Client: The target is an M67 family metallopeptidase from an Acidobacteriota bacterium, possibly a single domain of it: MGKVITIPNEINQDLIRQAEMESPKECCGLLGGNDGLVSSRYPLLNRAAIPETSYFAAPDELFRAIKLMRERGEELIAIYHSHPKTDPYPSRKDLDMAFYAQAVYLIISLKNDASARAFTIVSPKVSEVEIKII

The starting binder is a nanobody, numbered sequentially along its chain: QVQLQESGGGLVQAGGSLRLSCAASGSTLSSYIAGWYRQAPGKEREFVAAIDPRGGTSYADSVKGRFTISRDNAKNTVYLQMNSLKPEDTAVYYCAVVRLTNSALEYWGQGTQVTVSS

A model of the two together, with the target as the first chain:
Amino acid sequence: MGKVITIPNEINQDLIRQAEMESPKECCGLLGGNDGLVSSRYPLLNRAAIPETSYFAAPDELFRAIKLMRERGEELIAIYHSHPKTDPYPSRKDLDMAFYAQAVYLIISLKNDASARAFTIVSPKVSEVEIKII
Amino acid sequence: QVQLQESGGGLVQAGGSLRLSCAASGSTLSSYIAGWYRQAPGKEREFVAAIDPRGGTSYADSVKGRFTISRDNAKNTVYLQMNSLKPEDTAVYYCAVVRLTNSALEYWGQGTQVTVSS
């Protein structure tokens, strides 16, 4: 049985709202929690040079978010970003930029209806992680 | 499990340059976000510069254009090149690293003094 990420409906709606508000730019951030259950969303500003097809979170903002997670007794559950116009699957760029080994990457797509999928990426291998909304 | 040692601090005249080094042992830094922070007497520690594993950087507004962060993964070392130094840059400079994993921990060095005289 593979790894499962459990996301409360309210946080799932916040993820979708962030993705919609930033469209056509990609949004990004971190999800914190424990034992696969998400309890906090840490939205981050996308500072990429071409934010419509890539994302870049400032390293100091990542550092601060991780520190706050630890202070709250949370673990990093997922790193997320959005695909405003494409499917919720890692692009070639996403695969090339997956430097955080063993991290879970959650991708929100706004193509058609909003949807999300999650993956672990150990290039070139992509493995899906189940999402459960509660 | 990661130990960080800063070096390269010292006394310098305004307008001068210094290069700080942060050497790591106990683990390789290639998958870490690394950063420099500083603390002046009576003030809170503040962000200076950070670099992620792919080489993406961010800088505090007060140092943009004057300071450059870089990393040398072969030497397991992070650098801060400080140019056009001002008396306001006087502080203890700390190196810090964190890896984005589910058990992420941050590690800090002990700091190196930088003093900029007018």

Where does it sit?

Consultant: It covers a helical stretch of the target from Pro59 to Arg70, plus strand residue Leu76 and the region from Met97 to Tyr100. All structures and outcomes here are computed predictions, not measurements.

Client: What does the candidate with L105W in CDR3 do?

Consultant: Leu105 rests against the target's Arg70. The substitution leaves predicted binding about the same, so the starting design remains the baseline. Tryptophan meets the same arginine, while the binder's Glu106 loses its salt bridge to the target's Lys67.

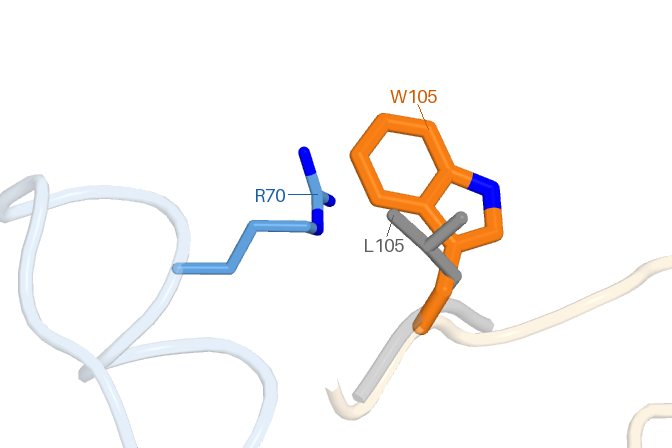
L105W beside the target's Arg70, with the old side chain gray, the new one orange and target residues blue. The close-ups each come from a single predicted structure, whose polar contacts are dashed; the text goes by what most predictions agree on, which may be fewer bonds.

Client: And G56R, in CDR2?

Consultant: Gly56 only grazes the target's Phe56 and Pro59. Predicted binding is stronger, and this becomes the baseline. Arginine hydrogen-bonds to the backbone of the target's Tyr55 and lies against Phe56 and Met97. Its long stem and polar tip probably both contribute.

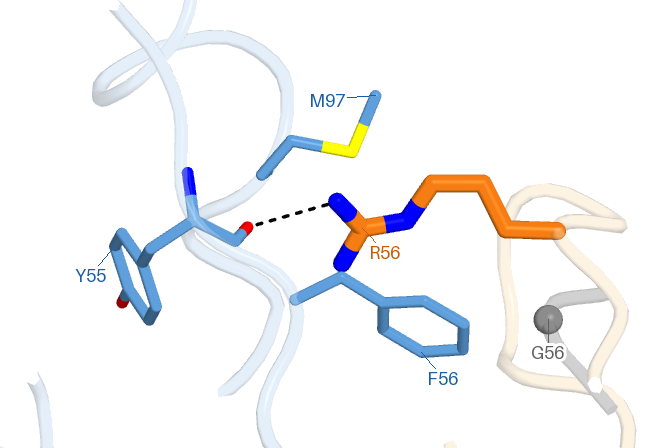
G56R with the target's Tyr55, Phe56 and Met97.

Client: What about S58G nearby?

Consultant: Ser58 now touches the target's Phe56 and Pro59. This candidate scores far below the baseline. Glycine hardly reaches Phe56, and the binder's Arg56 loses that ring too, so serine may support its neighbor's fit.

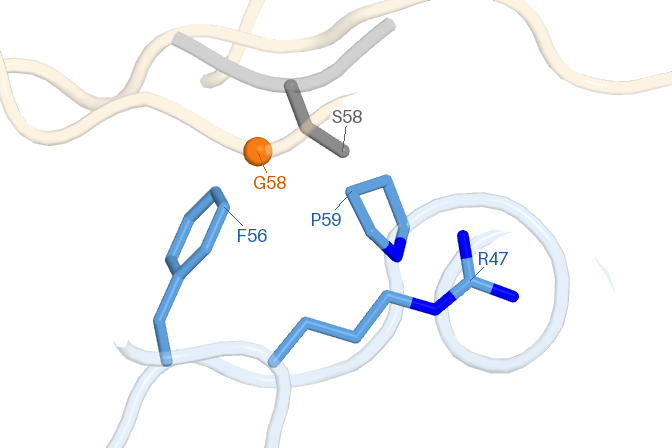
S58G with the target's Arg47, Phe56 and Pro59.

Client: How does I33A in CDR1 fare?

Consultant: Ile33 contacts the target's Leu62. Alanine is expected to hurt badly. It merely brushes the target's Tyr100, with which the binder's Ser31 and Arg99 lose contact. Removing hydrophobic bulk probably leaves a gap.

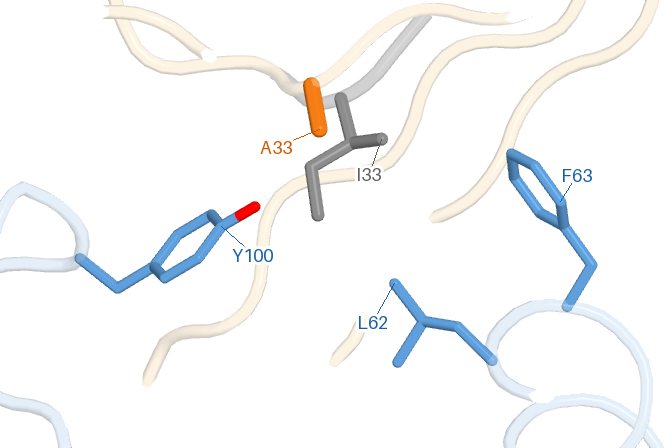
I33A with the target's Leu62, Phe63 and Tyr100.

Client: Take L100F, in CDR3.

Consultant: Leu100 nestles among the target's Leu62, Ile66, Ile79 and Tyr100. Phenylalanine is disfavored by the calculation. It keeps those partners and adds Leu76, but the binder's Arg56 loses its backbone hydrogen bond. The larger ring may shift the whole binder.

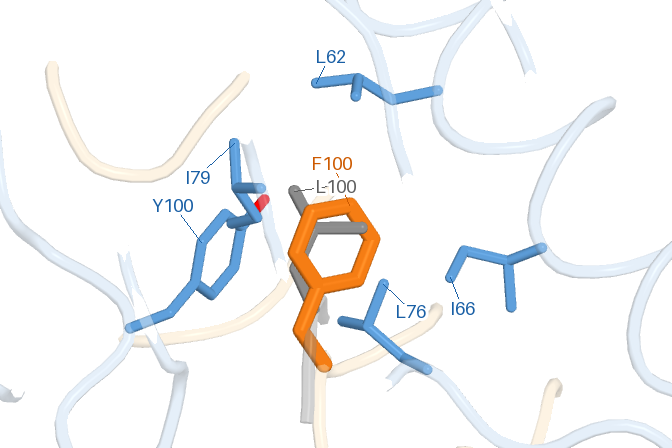
L100F with the target's Leu62, Ile66, Leu76, Ile79 and Tyr100.

Client: And R99I next door?

Consultant: The binder's Arg99 leans on the target's Tyr100. Predicted binding is weaker. Isoleucine makes no lasting contact with the target, probably because it lacks arginine's reach.

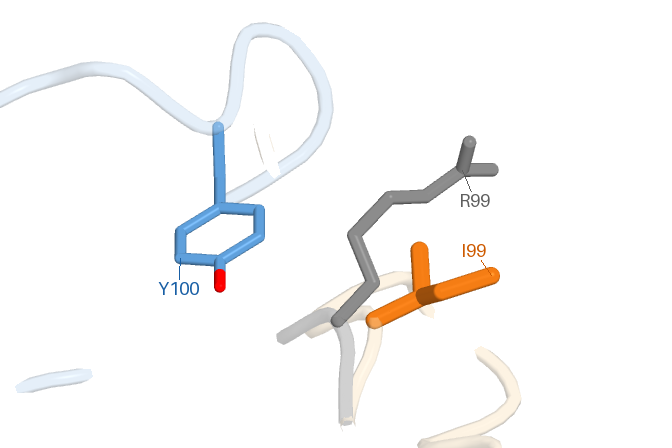
R99I with the target's Tyr100.

Client: What happens with V98F and T101S together?

Consultant: In CDR3, Val98 meets the target's Phe63 and Ile66, while Thr101 skims Leu76. The pair scores below the baseline. Phe98 trades Ile66 for Leu62, and Ser101 only grazes the target's Leu76 and Gln102. Crowding by the ring is plausible, but the two effects can't be separated.

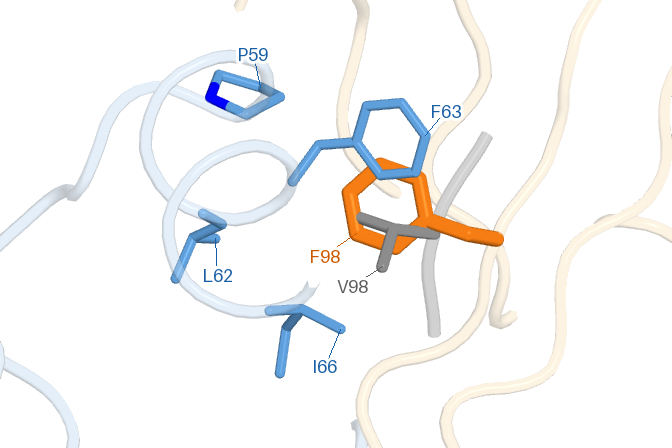
V98F with the target's Pro59, Leu62, Phe63 and Ile66.

Client: How about A96L with N102A, also in CDR3?

Consultant: Ala96 touches the target's Phe63, and Asn102 forms a backbone-to-backbone hydrogen bond with its Leu76. The calculation favors this pair, which becomes the baseline. Both contacts persist, the binder's Ile33 and Ala50 also reach Phe63, and its Leu100 gains Leu76. Closer hydrophobic packing may be the reason, though neither substitution can be credited alone.

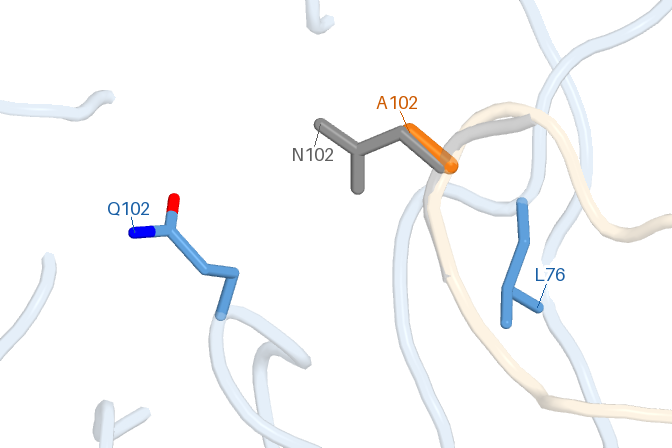
N102A with the target's Leu76 and Gln102.

Client: What does L100H do?

Consultant: Leu100 now contacts the target's Leu62, Ile66, Leu76, Ile79 and Tyr100. Histidine is predicted to be very damaging. It retains only Tyr100, and the binder's Ala102 loses its backbone hydrogen bond. A polar ring probably suits this greasy pocket poorly.

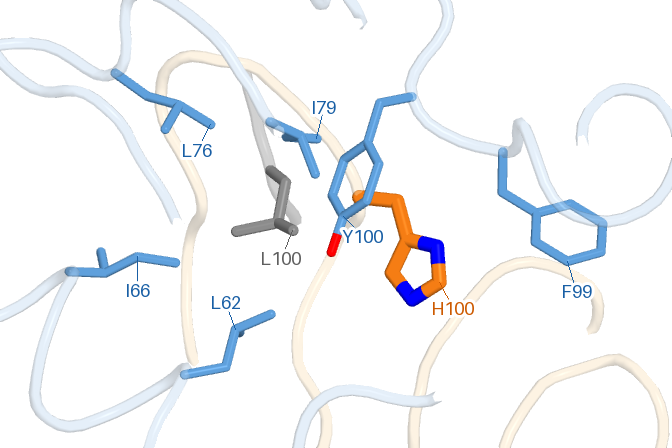
L100H with the target's Leu62, Ile66, Leu76, Ile79, Phe99 and Tyr100.

Client: Suppose R56G restores the original glycine?

Consultant: Arg56 engages the target's Tyr55 backbone, Phe56 and Met97. Without it, predicted binding is weaker. Glycine has only glancing contact with Phe56 and Pro59. The binder's Ser58 regains a hydrogen bond to the target's Asp60, apparently too little to compensate.

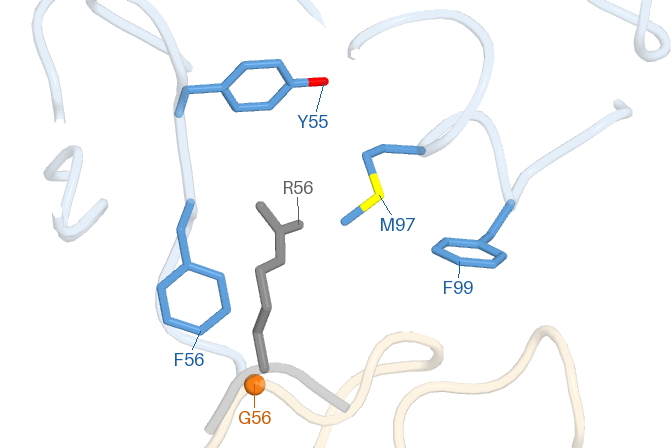
R56G with the target's Tyr55, Phe56, Met97 and Phe99.

Client: And R56A?

Consultant: Starting from the same arginine contacts, this scores far below the baseline. Alanine keeps Phe56 but seems too short for Tyr55 or Met97. The contacts don't clearly explain why the drop exceeds glycine's.

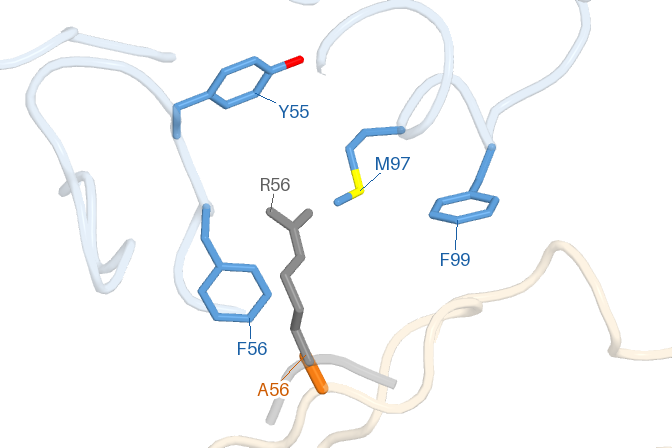
R56A with the target's Tyr55, Phe56, Met97 and Phe99.

Client: What of R56K?

Consultant: Lysine replaces that arginine while keeping its charge, and is strongly disfavored by the calculation. It too holds only Phe56. Positive charge alone therefore looks insufficient, and arginine's reach and flat, hydrogen-bonding guanidinium group are probably what fit.

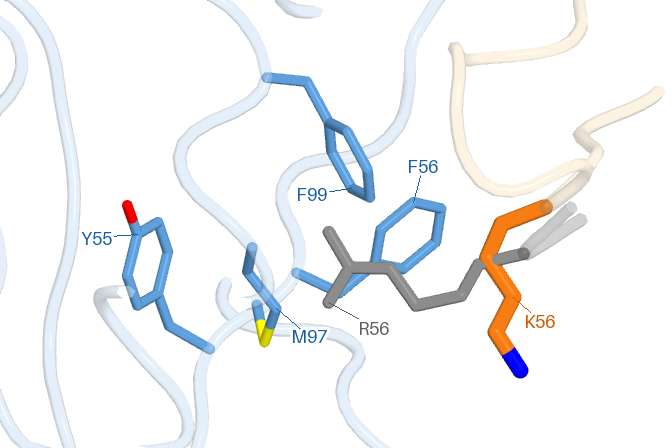
R56K with the target's Tyr55, Phe56, Met97 and Phe99.

Client: Consider A50V, in CDR2.

Consultant: Ala50 sits against the target's Pro59 and Phe63. Predicted binding is much weaker. Valine has the same partners, so the contacts give no explanation, though there may be no room for a branched side chain.

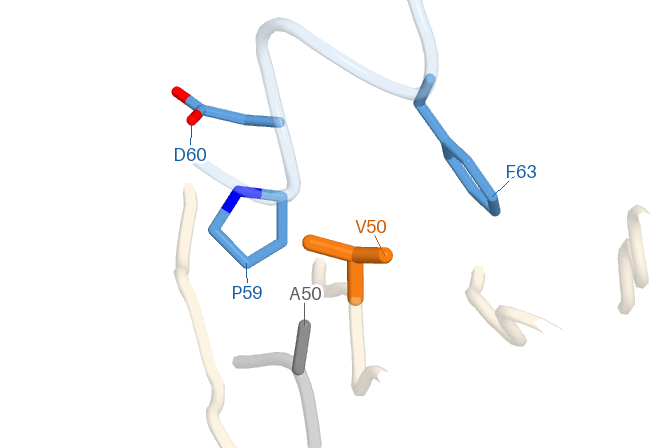
A50V with the target's Pro59, Asp60 and Phe63.

Client: And L96V?

Consultant: Leu96 lies against the target's Phe63. Valine is predicted to be advantageous and enters the baseline. It keeps Phe63, while the binder's Ala50 loses it. That doesn't explain the gain, but a more compact side chain may fit the ring better.

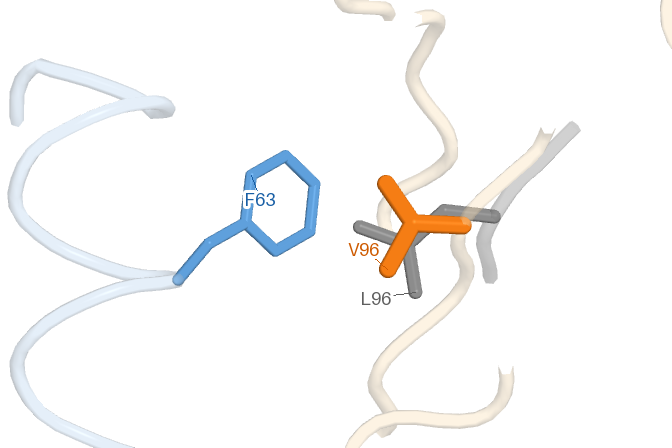
L96V with the target's Phe63.

Client: How does I33M compare?

Consultant: Ile33 now touches the target's Leu62 and Phe63. Methionine is predicted to be tolerated, with no real gain, so isoleucine stays. It keeps Phe63 and exchanges Leu62 for Pro59. Given the alanine result, hydrophobic bulk seems to matter more here than exact shape.

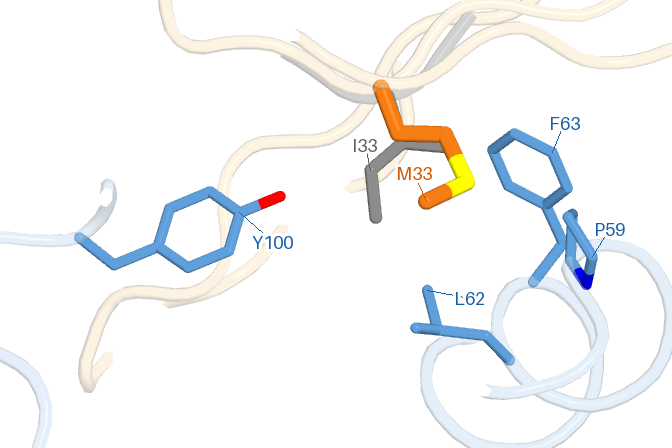
I33M with the target's Pro59, Leu62, Phe63 and Tyr100.

Client: What about G35I, in CDR1?

Consultant: Gly35 scarcely reaches the target's Phe63. The substitution is expected to hurt. Isoleucine does contact the ring, but the binder's Ile33 loses it, and its Asp52 and Ser58 lose the target's Phe56 and Pro59, respectively. The added bulk may displace existing contacts.

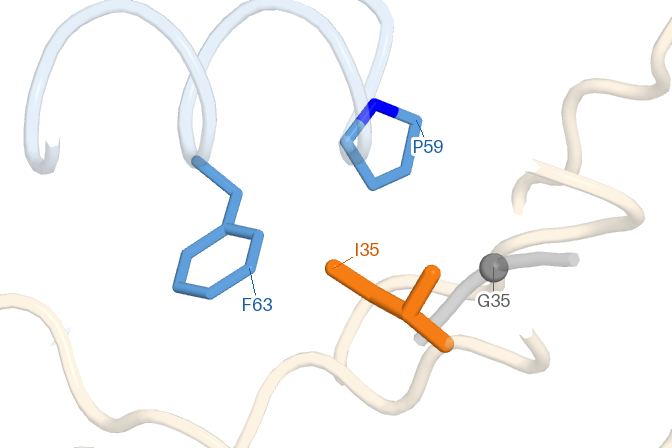
G35I with the target's Pro59 and Phe63.

Client: And P53F combined with T101W?

Consultant: Pro53 in CDR2 rests on the target's Phe99, and Thr101 lightly touches its Leu76. The candidate scores far below the baseline. Phe53 keeps Phe99 and adds Met97, while Trp101 meets the target's Tyr100. These added contacts don't explain the drop. Losing proline's rigidity or adding bulk could, but neither substitution is isolated.

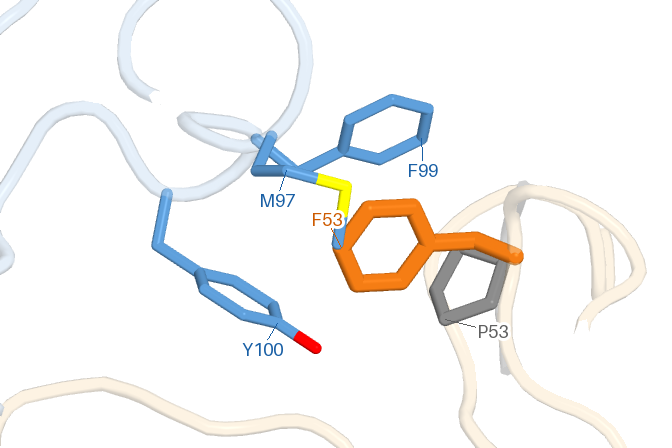
P53F with the target's Met97, Phe99 and Tyr100.

Client: Which design comes out best overall?

Consultant: The one carrying G56R, A96V and N102A. It scores far above the start and has a confidently predicted interface, though real binding is unknown. Its sequence is: QVQLQESGGGLVQAGGSLRLSCAASGSTLSSYIAGWYRQAPGKEREFVAAIDPRGRTSYADSVKGRFTISRDNAKNTVYLQMNSLKPEDTAVYYCVVVRLTASALEYWGQGTQVTVSS

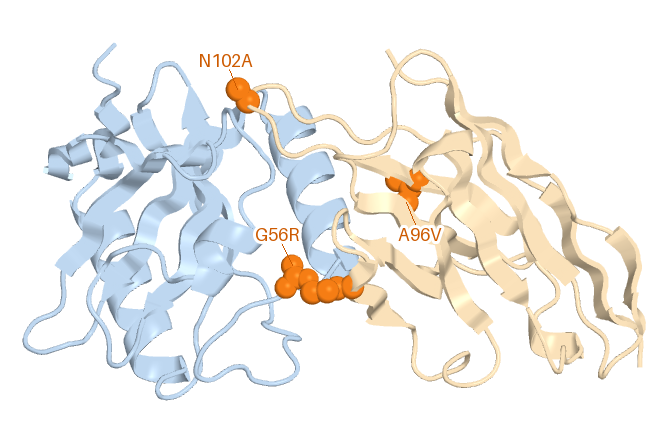
The final complex, with the target pale blue, the binder pale orange and side chains that differ from the start as orange spheres.

Client: So what does this target want from a binder?

Consultant: The predictions favor closely fitted hydrophobic side chains with a few well-placed polar ones. On the binder, that means leucine at 100 for the pocket around the target's Leu62, Ile66, Leu76, Ile79 and Tyr100, and valine at 96 and isoleucine or methionine at 33 against the target's Phe63. They favor arginine at 56 for the target's Tyr55 backbone, Phe56 and Met97, serine at 58 beside its Pro59, and arginine at 99 against its Tyr100. The best model also keeps the binder's Ala102 backbone bonded to the target's Leu76, and its Glu106 salt-bridged to Arg70.

They disfavor enlarging the binder's Gly35 or Ala50, trimming Ile33 or Ser58, putting a ring at 100, and replacing Arg56, even with lysine. Extra contacts from bulkier residues repeatedly fail to improve predicted binding, so fit appears to matter more than size.